# Nanobody designs against the Moraxella PerC transcriptional activator

Target sequence: MIPNTHSLSIINNSSRPKNEQAAHAERLGYYAQAKRLWGQVIVESKKDSLLRHCASIRRAFCESAIKNGYKRPELRL

Starting nanobody (numbered sequentially along the chain): QVQLQESGGGLVQAGGSLRLTCALSERISSDYAAGWFRQPPGKEREFVASLDLFIGRTHYTDSVKGRFTISRDNAENTLYLQMNSLKTEDTAVYYCAAVRIGGSGSSSGTVYWGQGTQVTVSS

All structures and binding outcomes described here were computed, and none was measured experimentally.

## 1. D52W and S108R

With D52W in CDR2 and S108R in CDR3, the binder was predicted to bind less tightly than the starting sequence. The edits removed a negative charge, added a positive one and enlarged both side chains. Neither sequence could be placed reliably on the target, so no contact explained the decline.

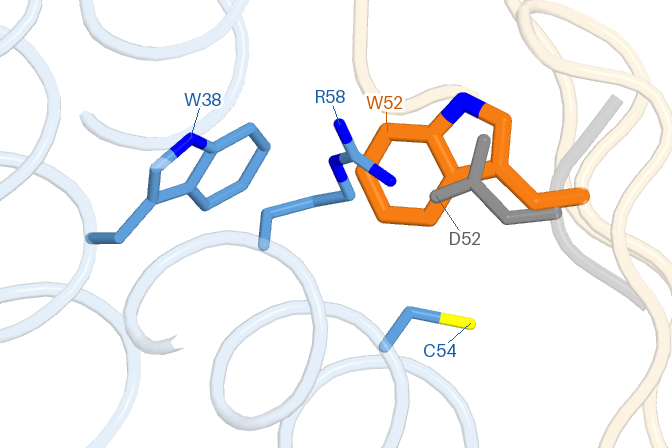
D52W near target Trp38, Cys54 and Arg58, with the old side chain gray, the new one orange and target residues blue. These views use one predicted model apiece and draw its polar contacts as dashes; the discussion ignores those that don't recur across predictions.

## 2. G102H and S104K

The G102H/S104K variant was predicted to bind about as well as the parent sequence, still the starting nanobody. Two small CDR3 residues became larger polar ones, but the binding orientation remained uncertain, and the edits were not kept.

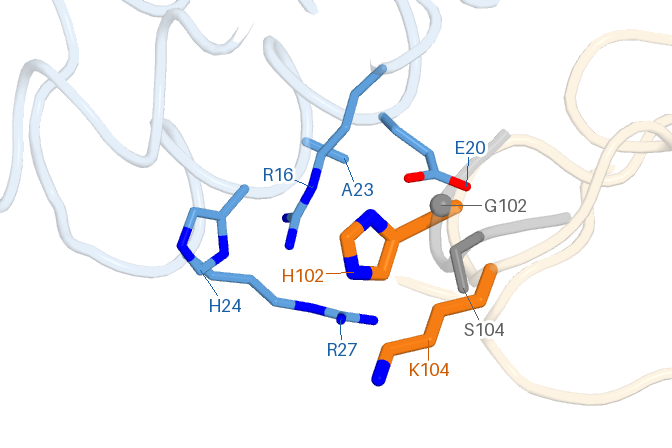
G102H and S104K with target Arg16, Glu20, Ala23, His24 and Arg27.

## 3. L53P and V111I

Introducing L53P in CDR2 and V111I in CDR3 lowered predicted binding. Proline restricts the backbone and isoleucine adds a methylene group, but without a dependable model of the complex, neither change could be tied to the loss.

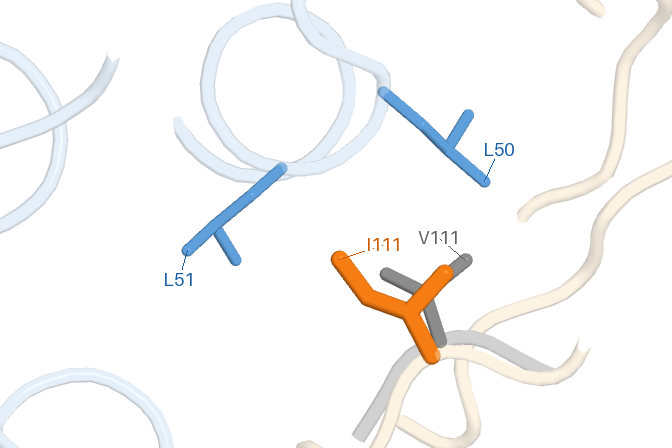
V111I near target Leu50 and Leu51, with the old binder laid onto the new pose.

## 4. D31L and I55L

Carrying D31L and I55L, the modelled complex appeared less stable than that of the parent sequence. CDR1 lost a carboxylate, and an aliphatic CDR2 side chain changed its branching. The interface was again unresolved, leaving the cause open.

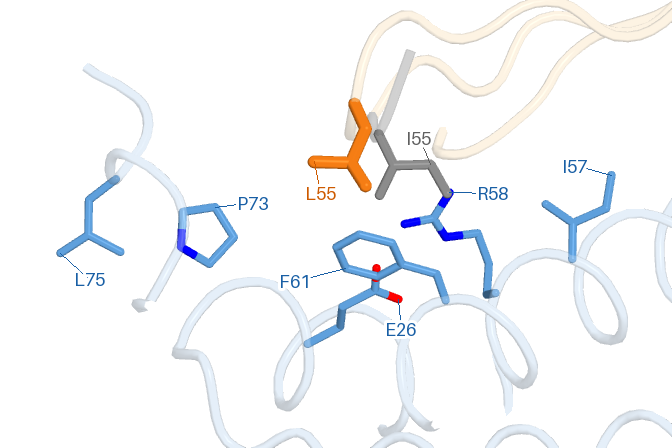
I55L with target Glu26, Ile57, Arg58, Phe61, Pro73 and Leu75.

## 5. Y32W

With Y32W in CDR1, the binder was predicted to bind more tightly, and this design became the parent sequence. The nanobody now adopted a defined position on the target, although Trp32 itself made no consistent contact with it. The larger ring may have acted indirectly, by supporting the binding loops.

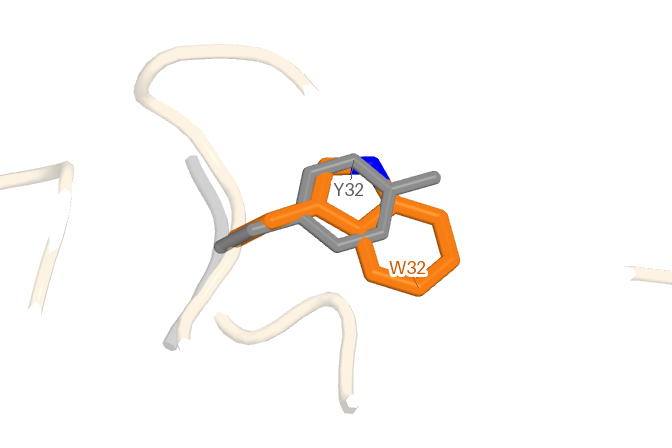
Y32W, with no target residue close enough to be drawn.

## 6. F54W and S108G

The F54W/S108G variant bound worse in the prediction. In the parent sequence, CDR2 Phe54 lay against target Ala23, Glu26, Arg27 and Arg58, while CDR3 Ser108 hydrogen-bonded to target Asn19 and Glu20. The variant lost its defined orientation. Glycine has no hydroxyl to offer, and tryptophan may have fitted poorly, but the two effects could not be separated.

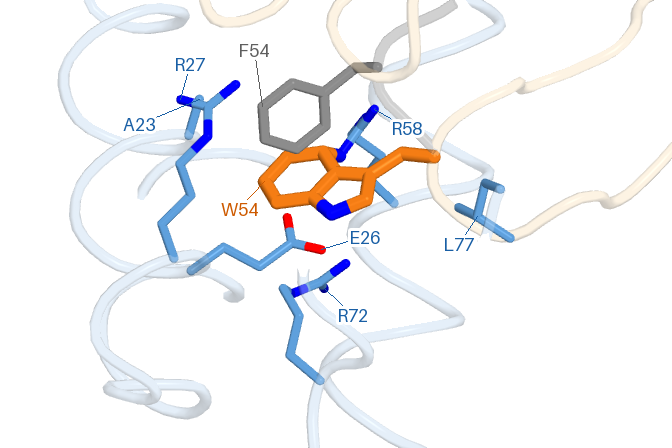
F54W with target Ala23, Glu26, Arg27, Arg58, Arg72 and Leu77.

## 7. V111I

Introducing V111I alone reduced predicted binding. The binder's Val111 had rested against target Leu50, whereas the isoleucine variant could not be positioned with confidence. That one extra methylene group was unfavorable suggested limited room at this site.

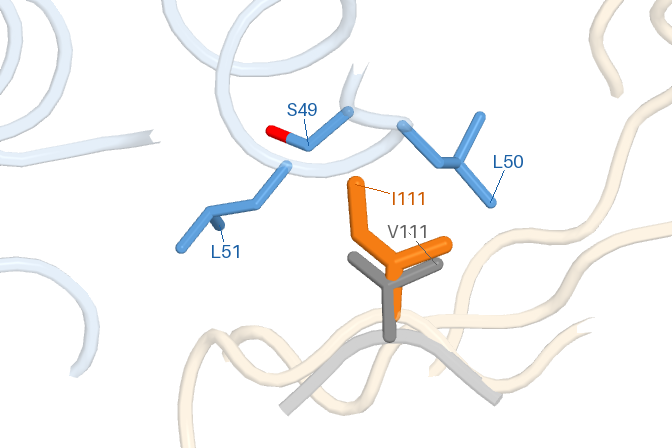
V111I near target Ser49, Leu50 and Leu51, with the variant laid onto the earlier design's pose.

## 8. S30D and V111T

Carrying S30D and V111T, the modelled complex appeared far more stable, and both edits entered the parent sequence. In CDR1, Ser30 had only grazed target Arg27, whereas Asp30 formed a salt bridge with it. Thr111, similar in size to valine, replaced a nonpolar contact with a hydrogen bond to the backbone of target Leu50.

Binder Phe37, Phe54 and Ile101 also gained contacts with target His53, Arg72 and Trp38, respectively. Both new polar interactions plausibly helped, although neither edit was tested alone.

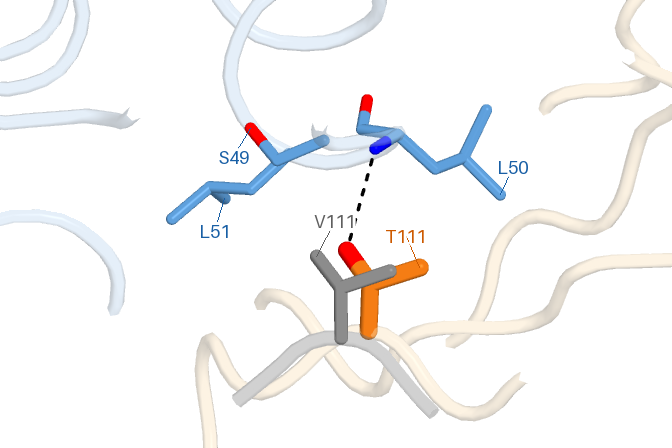
V111T with target Ser49, Leu50 and Leu51.

## 9. S50I and G109Q

With S50I and G109Q, the binder was predicted to bind about as tightly, and the parent sequence was retained. CDR2 Ile50 met target Leu50, His53, Cys54 and Ile57, a patch that serine had scarcely reached. CDR3 Gln109 turned glycine's marginal contacts with target Asn19 and Leu51 into closer ones, including a hydrogen bond to Asn19.

In the framework, however, Phe37 lost target His53 and Arg45 lost its salt bridge with target Asp48. These losses may have offset the gains.

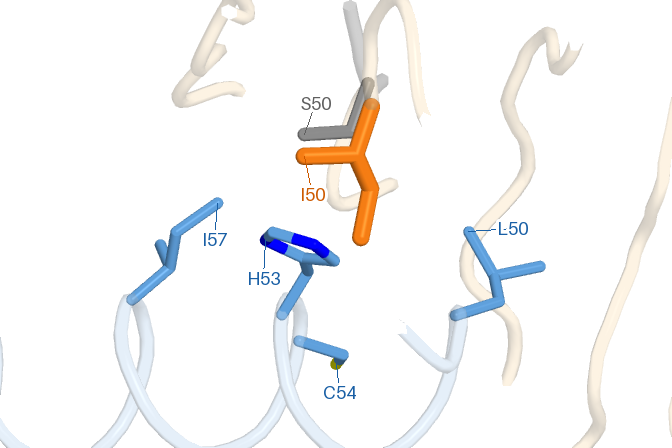
S50I with target Leu50, His53, Cys54 and Ile57.

## 10. S50V and T111Y

The S50V/T111Y variant was predicted to bind far worse. Binder Val50 contacted target Leu50 and His53. Tyr111 gave up threonine's bond to the target Leu50 backbone, instead lying against that residue and hydrogen-bonding to Ser49 and the Leu51 backbone. The framework contacts with target His53 and Asp48 made by Phe37 and Arg45 were lost. A bulky ring at position 111 may have displaced the binder, although its effect was not isolated.

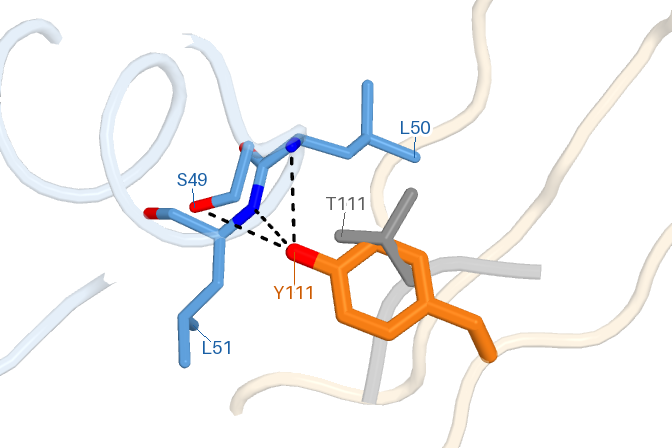
T111Y with target Ser49, Leu50 and Leu51.

## 11. A98E

Introducing A98E in CDR3 sharply lowered predicted binding. Like alanine, glutamate only brushed target Leu50, so it brought a charge near a hydrophobic residue without finding a partner on the target. This probably carried a desolvation cost. Binder Phe37 and Arg45 again lost target His53 and Asp48, despite new contacts elsewhere with target Cys54 and Ile57.

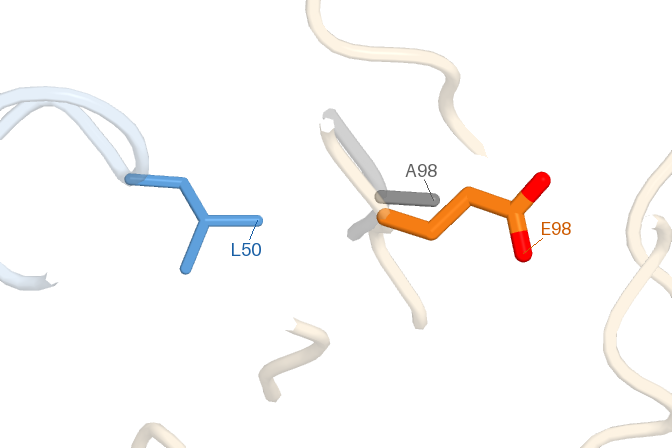
A98E with target Leu50.

## 12. A34L and I101V

Carrying A34L and I101V, the modelled complex appeared more stable, and this design became the parent sequence. CDR1 Leu34, like alanine, had minimal contact with target Leu50. CDR3 Val101 kept the backbone hydrogen bond to target Asn19 and the packing against Trp38 and Cys54, but relinquished Leu51 and Arg58.

Binder Asp52 and Ile55 gained contact with target Arg58, and Ala33 with Cys54, while binder Arg45 lost packing against target Asp48. The pair may have let neighboring residues seat better, since neither edited residue gained contacts itself.

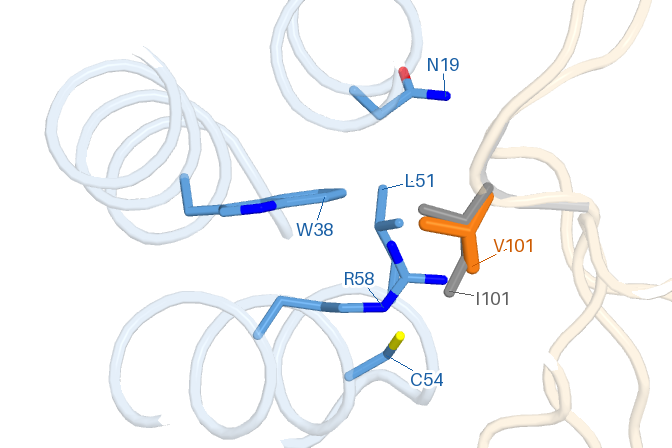
I101V with target Asn19, Trp38, Leu51, Cys54 and Arg58.

## 13. G35E

With G35E in CDR1, the binder was predicted to bind much less tightly. Gly35 had sat just within reach of target Leu50, and the variant no longer had a reliable binding orientation. A long, charged side chain was probably hard to accommodate beside this leucine, as at binder position 98.

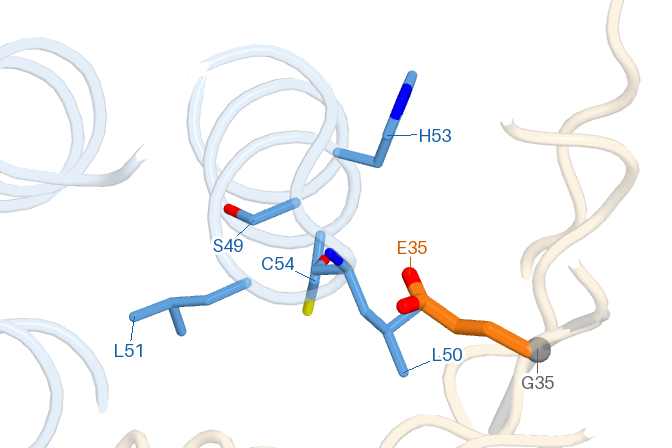
G35E near target Ser49, Leu50, Leu51, His53 and Cys54, with the variant laid onto the earlier design's pose.

## 14. A33L and S104Q

The A33L/S104Q variant bound far worse in the model. CDR1 Leu33 kept alanine's contact with target Cys54 and added Leu50. CDR3 Gln104 lay against target Arg16, where serine had only skimmed Arg16 and Glu20. Binder Asp52 lost its packing against target Arg58. The larger side chains may have disturbed a close fit, but the contacts did not account for so large a decline.

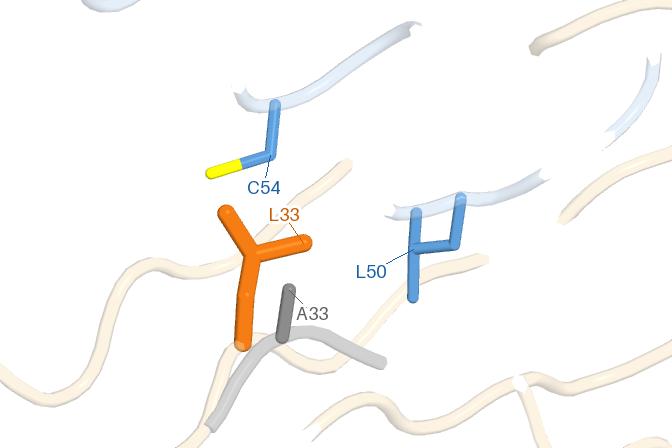
A33L with target Leu50 and Cys54.

## 15. R100N and G102S

Introducing R100N and G102S in CDR3 lowered predicted binding. Arg100 had been in slight contact with target Asn19 and Glu20, and asparagine retained only the former. Ser102 approached target Asn19, Arg27 and Arg58 as well as glycine's neighbor Ala23, all weakly. The salt bridge from binder Asp30 to target Arg27 disappeared, which may have contributed, as may removing a positive charge near Glu20.

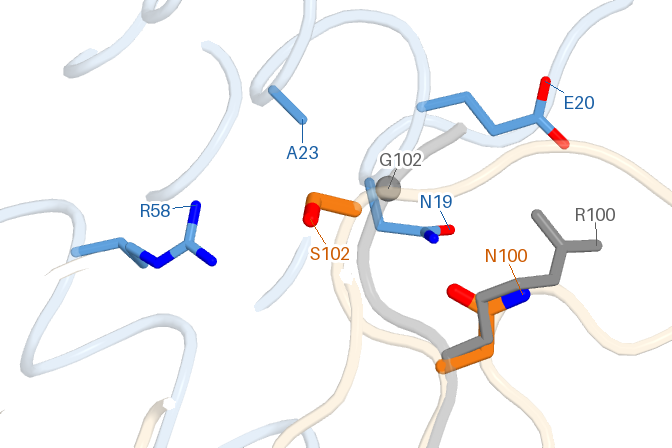
R100N and G102S with target Asn19, Glu20, Ala23 and Arg58.

## 16. F54L and G109L

Carrying F54L and G109L, the modelled complex appeared far less stable. Binder Phe54 had spanned target Glu26, Arg27 and Arg58, but leucine reached only Arg58, and neighboring binder Ile55 lost that arginine. Leu109 settled against target Asn19 but, unlike glutamine in design 9, had no side-chain group able to hydrogen-bond with it. Either edit could have contributed.

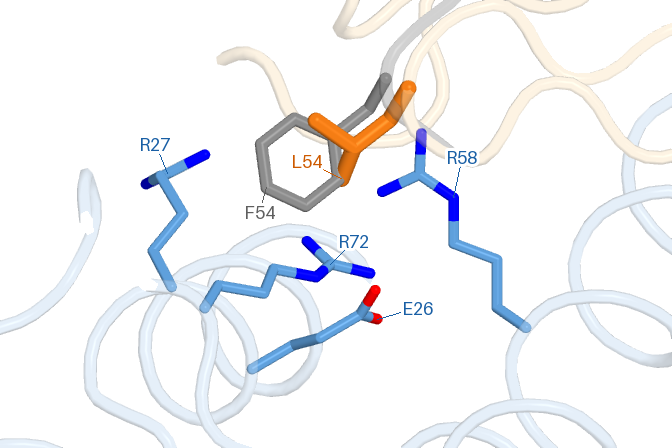
F54L with target Glu26, Arg27, Arg58 and Arg72.

## 17. G103K

With G103K in CDR3, the binder was expected to bind much less tightly. Gly103 had formed a backbone hydrogen bond to target Arg16, whereas lysine made only a glancing contact with target Glu20. Binder Asp31 also lost its salt bridge with target Arg27. The loop may have depended on glycine's flexibility, and a positive charge probably suited the neighborhood of Arg16 poorly.

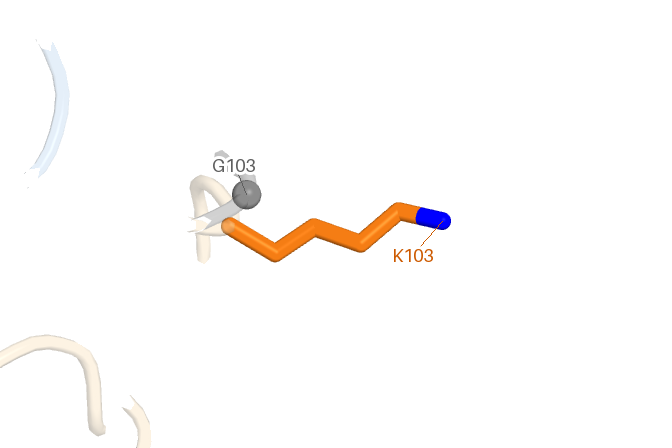
G103K, with no target residue close enough to be drawn.

## 18. F54L

The F54L variant was predicted to bind worse. Leucine again kept only target Arg58, and binder Asp30 and Asp31 both lost their salt bridges with target Arg27. The flat phenyl ring may have held that arginine in place for them. The decline was smaller than in design 16, suggesting that G109L had added a penalty there.

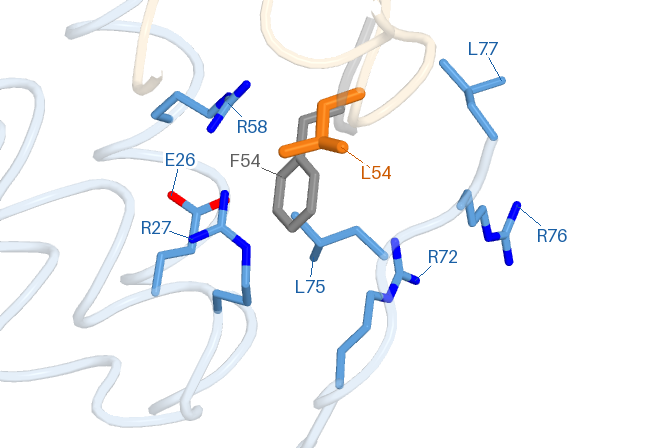
F54L with target Glu26, Arg27, Arg58, Arg72, Leu75, Arg76 and Leu77.

## 19. F54D and V101Y

Introducing F54D and V101Y greatly reduced predicted binding. Binder Asp54 formed salt bridges with target Arg58 and Arg72, but lost phenylalanine's contact with Arg27 and placed a like charge beside Glu26. Tyr101 preserved valine's contacts and added target Arg58. Binder Asp30, Ile55 and His59 lost target Arg27, Arg58 and Ile57, respectively. Repulsion and lost packing plausibly outweighed the new ion pairs, although tyrosine's share was unknown.

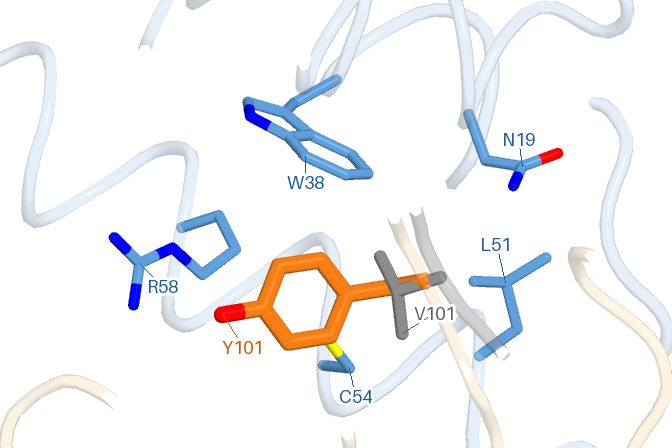
V101Y with target Asn19, Trp38, Leu51, Cys54 and Arg58.

## Final design and target preferences

Design 12, carrying S30D, Y32W, A34L, I101V and V111T, was the best overall. It had a confidently modelled interface and was predicted to bind far better than the starting nanobody.

Final sequence: QVQLQESGGGLVQAGGSLRLTCALSERISDDWALGWFRQPPGKEREFVASLDLFIGRTHYTDSVKGRFTISRDNAENTLYLQMNSLKTEDTAVYYCAAVRVGGSGSSSGTTYWGQGTQVTVSS

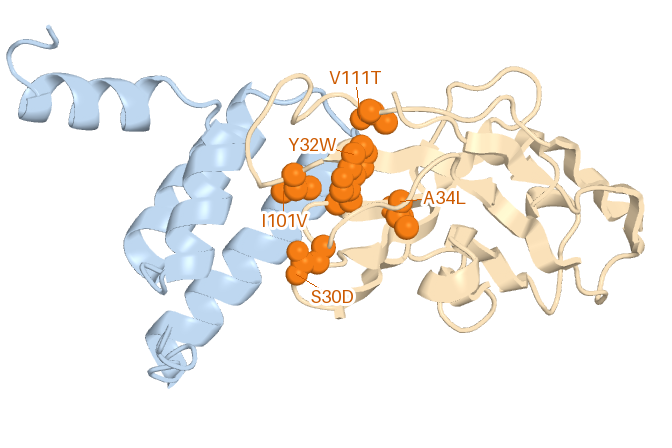
The final complex, with the target pale blue, the binder pale orange and side chains that differ from the start as orange spheres.

The predictions favored acidic binder residues facing the target's arginines, with Asp30 and Asp31 at Arg27 and Asp52 at Arg58. They favored phenylalanine at binder position 54, across target Glu26, Arg27 and Arg58, and tryptophan at position 32, apparently for indirect support.

Nonpolar binder side chains covered the target helix from Leu50 to Phe61: Phe37 and Val99 at Leu50, Phe47 at His53, Ala33 and Val101 at Cys54, and Ile55 at Phe61, with His59 alongside at Ile57. In CDR3, the Gly103 and Val101 backbones and Ser108 supplied hydrogen bonds to target Arg16, Asn19 and Glu20. Binder position 111 fared best with a small, polar threonine.

The predictions disfavored glutamate at binder positions 35 and 98 beside target Leu50, lysine at 103, leucine at 54 and isoleucine at 111. Larger side chains that added contacts brought no predicted gain when established ones were lost.